Biochemist: This site on a toxin from Enterobacterales is mostly helical, with aromatic and small nonpolar side chains set among many carboxylates. How does a binder cover such a surface when stripping water from an acid costs so much?

The target sequence is: MYKLTERAAEDFAGIYDYTLLKFGEAQADHYTDALEAFFETLAGMPDMGRDYHAVPGVMRIEFQRHAIFYTVRDTDILIARILHQQMNHKRHLL

The starting minibinder, 65 residues long, is: METAFERRIRDIVRFNIRQYRQGRIGYGDAFRAVFRGFKAARKAGDKELAEELAEILAELRAEHR

Structural biologist: It approaches mainly with its second helix, helped by its third. Every structure and outcome here is a computed prediction, with nothing measured in an assay. Each trial is compared with the reference, the best design so far.

Biochemist: The first mutation is Arg32Leu, in helix 2. The arginine lies against target Tyr2 and pairs with target Glu40. Would this variant improve our hit?

Structural biologist: Yes, a predicted improvement, and it becomes the reference. Leu32 settles against target Leu4, while binder Arg36 gains a hydrogen bond to target Tyr2 and binder Lys39 loses one to the target backbone. Nonpolar contact with the target's strand may be worth more than the salt bridge.

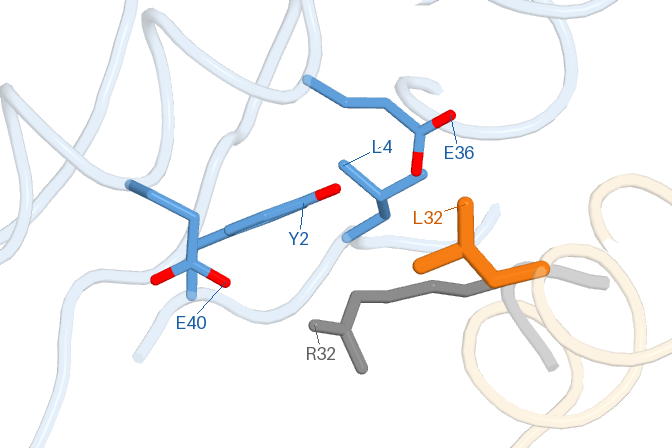
Arg32Leu near target Tyr2, Leu4 and Glu40, with the old side chain gray, the new one orange and target residues blue. These views use one predicted model apiece and draw its polar contacts as dashes; the discussion ignores those that don't recur across predictions.

Biochemist: Next come Phe35Leu and, in helix 3, His64Phe. Phe35 touches target Phe12, Tyr16 and Thr32, and His64 touches target Glu6. Would you expect these to help the binder engage?

Structural biologist: Yes, they should help greatly, and both are carried forward. Leu35 meets target Tyr16, while Phe64 just grazes target Glu10. The binder shifts, and its backbone at residues 27 to 29 hydrogen-bonds to target Glu6. That reseating could explain the gain, though neither mutation can be credited separately.

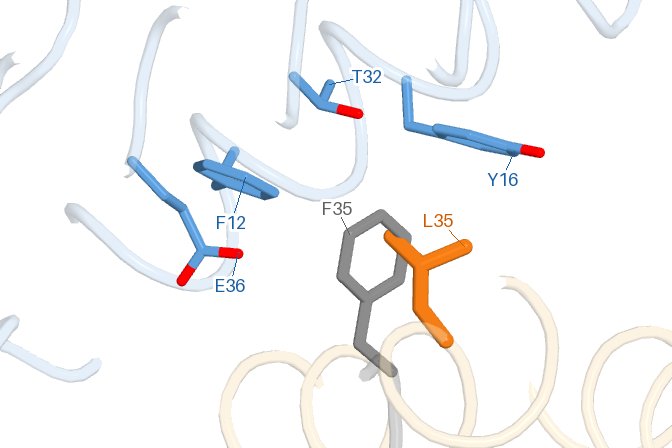
Phe35Leu with target Phe12, Tyr16 and Thr32.

Biochemist: What are Lys39Leu and Arg42Leu, further along helix 2, likely to do to binding? Lys39 touches target Asp29, hydrogen-bonds to target Thr32 and pairs with target Asp33. Arg42 bridges target Glu25 and Asp29 and hydrogen-bonds to target Tyr16.

Structural biologist: Likely diminish it sharply, as the prediction finds no reliable placement for the binder. Leucines would presumably cover those acids without compensating their charge.

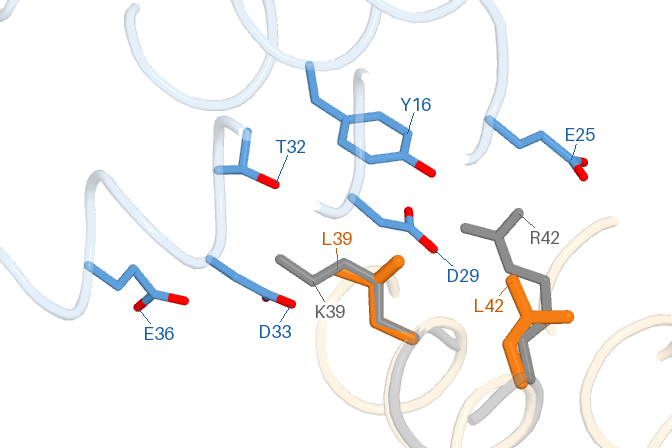
Lys39Leu and Arg42Leu laid onto the reference pose, near target Glu25, Asp29 and Asp33.

Biochemist: Lys39Arg with Arg42His offers those same acids polar partners. Would that make a better reference?

Structural biologist: No, a large predicted setback, with no dependable bound arrangement. Histidine is shorter than arginine and mostly neutral, which may matter, but this trial cannot separate the mutations.

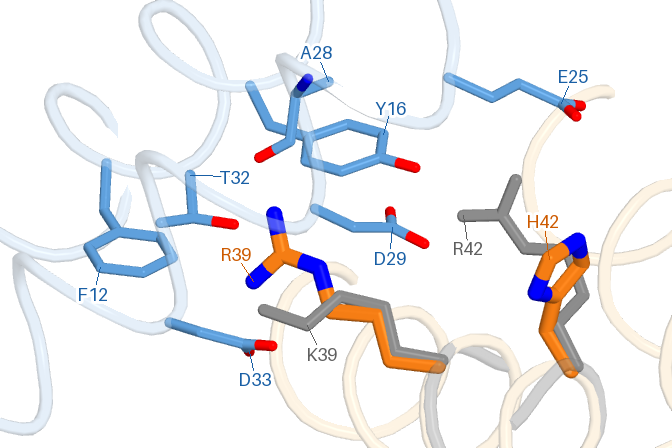
Lys39Arg and Arg42His overlaid on the reference pose, beside target Glu25, Asp29 and Asp33.

Biochemist: Would you expect Arg42His to help alongside Glu59Asp? Arg42 pairs with target Glu25 and Asp29, whereas Glu59, in helix 3, has no persistent target contact.

Structural biologist: No, the pair is predicted to hinder engagement severely. The binder's position is uncertain, and I suspect the loss of the arginine more than the shortened acid.

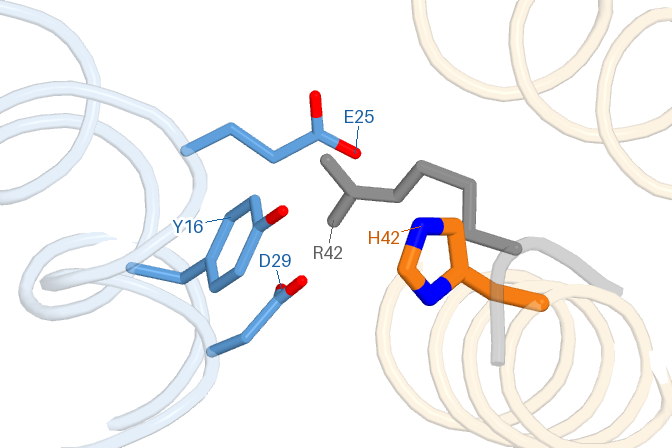
Arg42His with target Tyr16, Glu25 and Asp29.

Biochemist: What is the likely effect of Lys39Gln with Phe64Lys? Lys39 has its salt bridge to target Asp33, and Phe64 only brushes target Glu10.

Structural biologist: Much weaker predicted binding, without a trustworthy complex. Glutamine can hydrogen-bond but has no charge to offer an acid. That is a plausible cause, although the change at 64 may contribute.

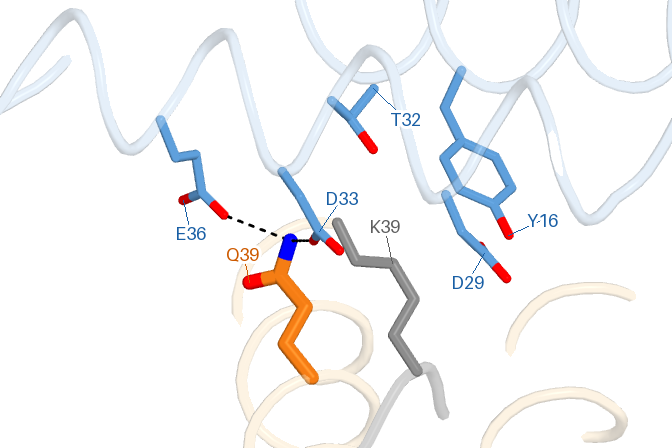
Lys39Gln with target Asp29, Thr32 and Asp33.

Biochemist: Take Arg42His alone, replacing the partner of target Tyr16, Glu25 and Asp29. Would that improve our hit?

Structural biologist: No, a major computed setback, and the binder cannot be placed with confidence. This mutation is enough to do the damage in the present reference, perhaps because it gives up both reach and charge.

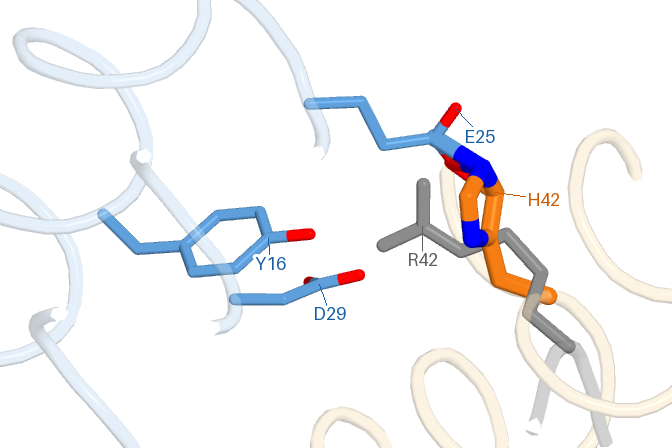
Arg42His beside target Tyr16, Glu25 and Asp29.

Biochemist: Would you expect Gly28Pro with Lys39Arg to help? Gly28, early in helix 2, hydrogen-bonds through its backbone to target Glu6. Lys39 meets target Asp29, Thr32 and Asp33.

Structural biologist: Yes, they should help, and this becomes the reference. The modelled binder shifts, exchanging its backbone bonds to target Glu6 for Pro28 packing against target Leu4, Glu6 and Ala9. Arg39 keeps the lysine's partners and adds a salt bridge to target Glu36, and binder Asp29 pairs again with target Lys3. Proline often suits a helix's first turn, and arginine can span neighboring acids, so either could be responsible.

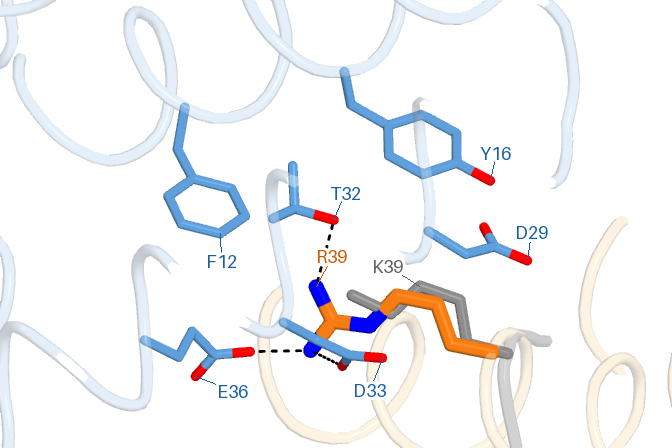
Lys39Arg with target Asp29, Thr32, Asp33 and Glu36.

Biochemist: What are Leu35Val and Arg39Glu likely to do? Leu35 now rests on target Phe12 and Tyr16, and Arg39 bridges target Asp33 and Glu36.

Structural biologist: Likely diminish binding a great deal; no convincing complex is predicted. Glutamate would probably be repelled by those acids, and the shorter valine might also fall short of the aromatic rings.

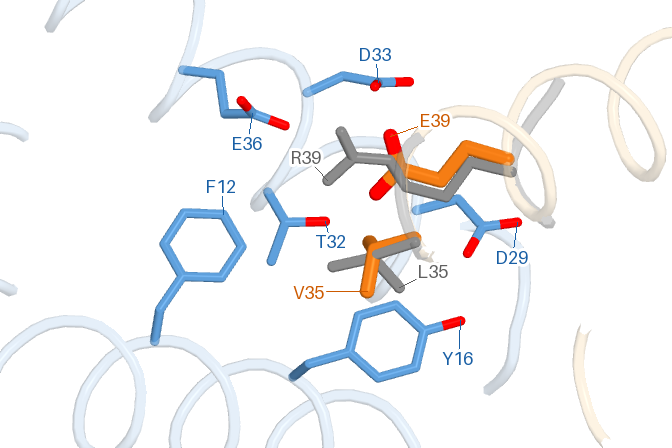
Leu35Val and Arg39Glu laid onto the reference pose, near target Phe12, Tyr16, Asp33 and Glu36.

Biochemist: Ala4Pro now comes with Arg42His. Ala4, in helix 1, makes no lasting target contact, while Arg42 still holds target Tyr16, Glu25 and Asp29. Would swapping to this variant be an improvement?

Structural biologist: No, a large predicted setback, leaving no reliable contacts to inspect. Losing the arginine's salt bridges could account for it, or proline could disturb helix 1.

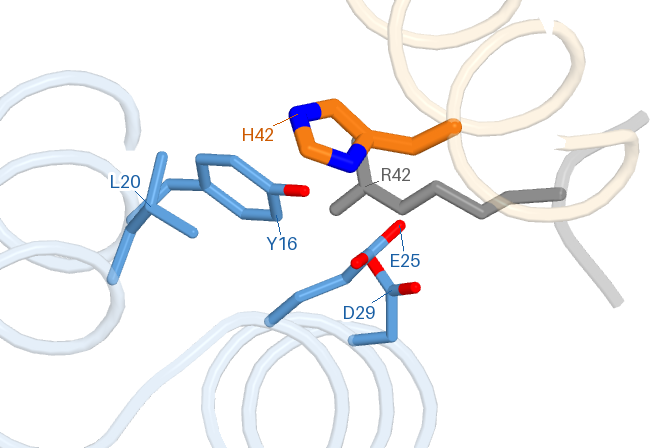
Arg42His with target Tyr16, Leu20, Glu25 and Asp29.

Biochemist: Would you expect Phe38Leu with Arg42His to help? Phe38, in helix 2, only skims target Tyr16, which Arg42 also contacts along with its acids.

Structural biologist: Yes, the pair is predicted to help, and both mutations stay. His42 hydrogen-bonds to target Glu25 and Asp29, Leu38 still skims target Tyr16, and binder Lys43 gains a salt bridge to target Asp33. A smaller neighbor one turn away may let histidine settle against the acids. That is tentative, since neither mutation appears alone on this reference.

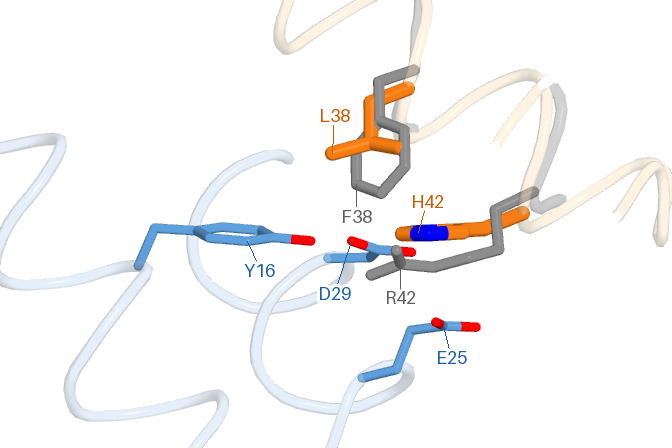
Phe38Leu and Arg42His with target Tyr16, Glu25 and Asp29.

Biochemist: What would Arg36His with Arg39Asn probably do? Arg36 hydrogen-bonds to target Tyr2, both arginines pair with target Glu36, and Arg39 also reaches target Asp29, Thr32 and Asp33.

Structural biologist: Greatly diminish predicted binding, although the binder still docks. His36 hydrogen-bonds to target Glu36, and Asn39 to target Asp33. Neutral hydrogen bonds seem a poor substitute for salt bridges here, though each position's share is unknown.

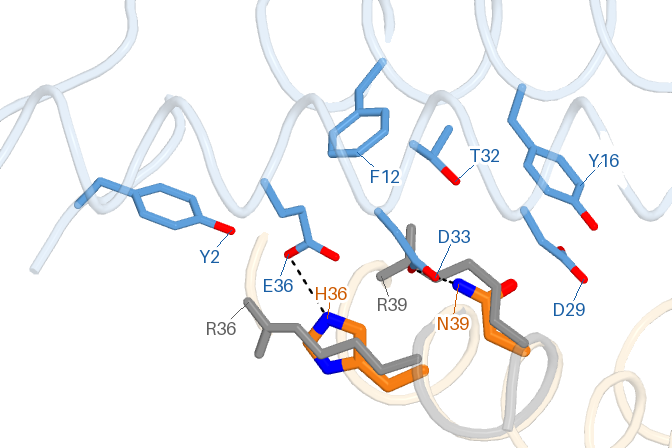
Arg36His and Arg39Asn with target Tyr2, Asp33 and Glu36.

Biochemist: Arg39Tyr alone puts a ring where arginine meets target Thr32 and the surrounding acids. Would that improve our hit?

Structural biologist: No, a severe setback in the prediction, with no well-defined docking. Tyrosine offers bulk and a hydroxyl, but this spot appears to need a flexible cation.

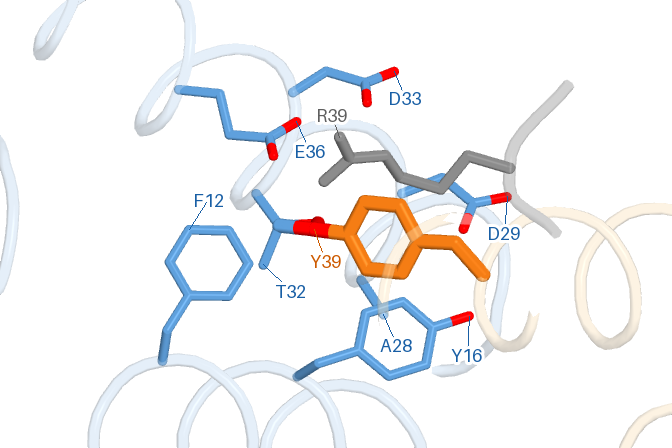
Arg39Tyr with target Asp29, Thr32, Asp33 and Glu36.

Biochemist: Would you expect Phe31Pro to help? That phenylalanine, in helix 2, lies on target Phe12 and Ala13.

Structural biologist: No, it should strongly hinder engagement, and no credible complex is predicted. Proline removes the aromatic surface and, this far into the helix, may distort the backbone too.

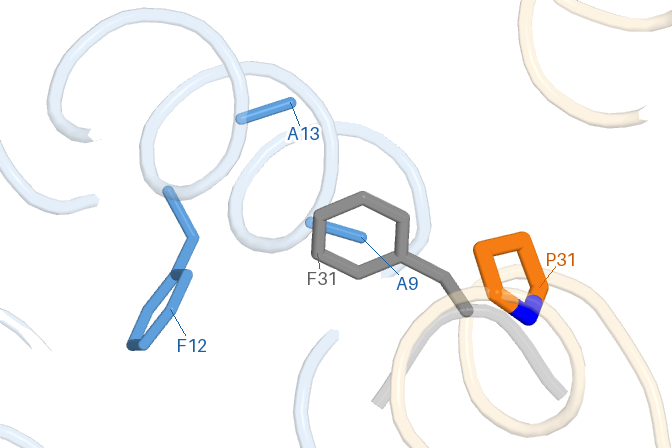
Phe31Pro overlaid on the reference pose, near target Ala9, Phe12 and Ala13.

Biochemist: And what is Phe31Tyr likely to do at that same contact with target Phe12 and Ala13?

Structural biologist: Likely nothing to predicted binding, so the reference keeps phenylalanine. Tyr31 retains contact with target Ala13 but loses target Phe12. Either ring seems adequate, with no evident benefit from the hydroxyl.

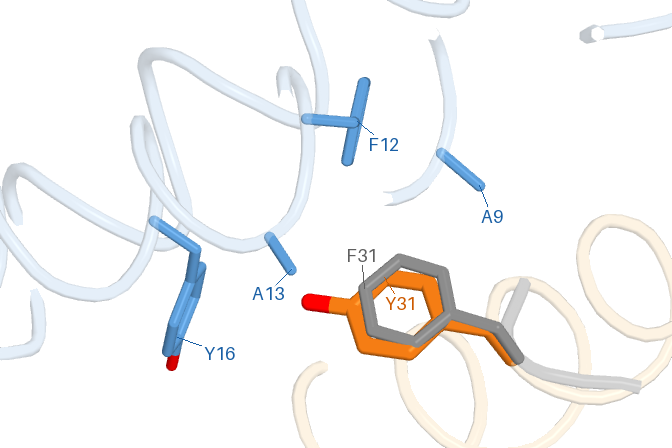
Phe31Tyr with target Ala9, Phe12, Ala13 and Tyr16.

Biochemist: Would Arg39Glu with Arg61Asp make a better reference? Arg39 pairs with target Asp33 and Glu36, and Arg61, from helix 3, with target Asp17.

Structural biologist: No, a large computed setback, with the binder's placement unresolved. Both mutations would set acid against acid, so repulsion is the probable cause. The importance of Arg61 by itself remains open.

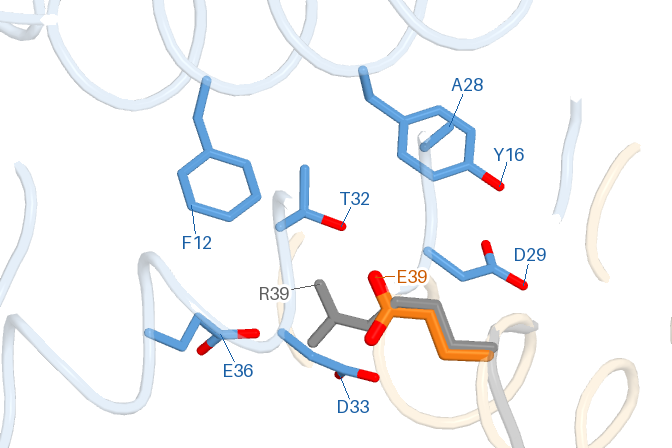
Arg39Glu laid onto the reference pose, near target Asp29, Asp33 and Glu36.

Biochemist: Would you expect Arg39Lys with Lys43Asn to help? Both old side chains reach from helix 2 to form salt bridges with target Asp33.

Structural biologist: No, modelled engagement seems unaffected, and the reference stands. Lys39 still bridges target Asp33 and Glu36 and hydrogen-bonds to target Thr32, while Asn43 finds no steady partner. This suggests that either cation serves at 39 and that the charge at 43 is dispensable.

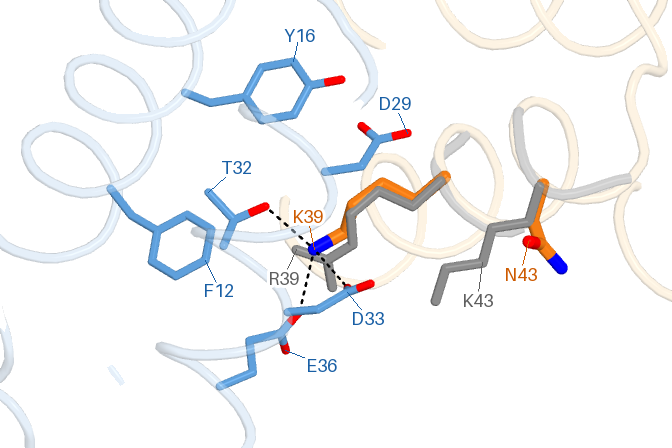
Arg39Lys and Lys43Asn with target Thr32, Asp33 and Glu36.

Biochemist: What is Arg39Gly likely to do? It removes the side chain lying across target Asp29, Thr32, Asp33 and Glu36.

Structural biologist: Likely reduce binding substantially. In the predicted complex, Gly39 scarcely reaches target Asp29, and binder His42 loses its hydrogen bond to target Glu25. Binder Tyr27 gains one to target Glu10, apparently too little to replace the arginine's network.

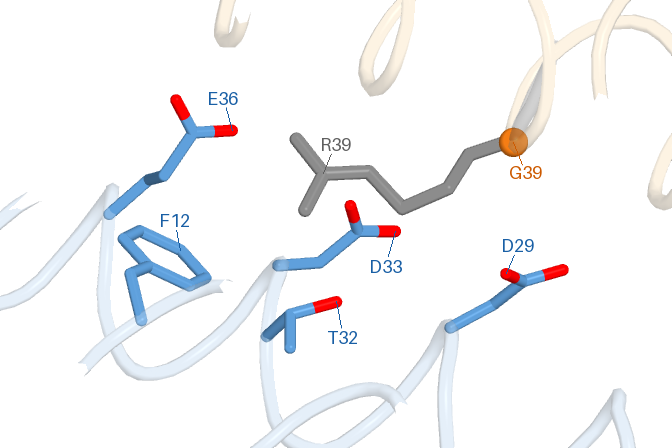
Arg39Gly with target Asp29, Thr32, Asp33 and Glu36.

Biochemist: Which design comes out best overall?

Structural biologist: The one carrying Gly28Pro, Arg32Leu, Phe35Leu, Phe38Leu, Lys39Arg, Arg42His and His64Phe. It is predicted to be far better than the start, with a confidently modelled interface.

Its sequence is: METAFERRIRDIVRFNIRQYRQGRIGYPDAFLAVLRGLRAAHKAGDKELAEELAEILAELRAEFR

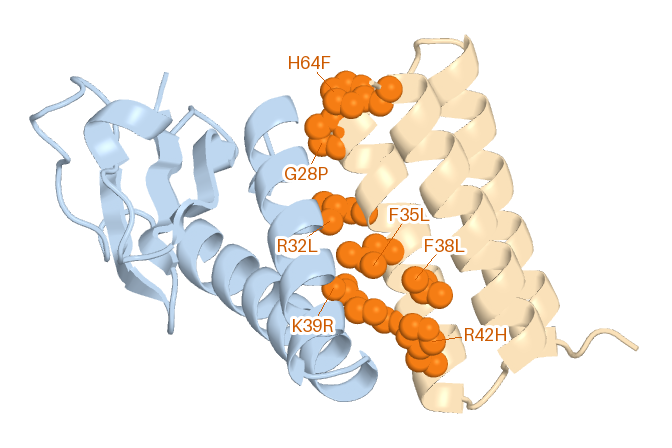
The final complex, with the target pale blue, the binder pale orange and side chains that differ from the start as orange spheres.

Biochemist: So what does this target want from a binder?

Structural biologist: The predictions favor a helix with a nonpolar stretch followed by a basic one. Binder Pro28, Leu32, Leu35 and an aromatic ring at 31 cover target Leu4, Ala9, Phe12, Ala13 and Tyr16, though only Leu32 shows a gain in isolation. The clearest preference is for arginine or lysine at binder position 39, facing target Asp33 and Glu36. Binder Asp29, Arg36 and Arg61 add salt bridges whose individual worth is untested.

Position 42 favors a polar partner for target Glu25 and Asp29: arginine, or histidine, which fares well only in designs that also carry Leu38. The predictions argue against proline at 31 and against neutral or acidic side chains at 39.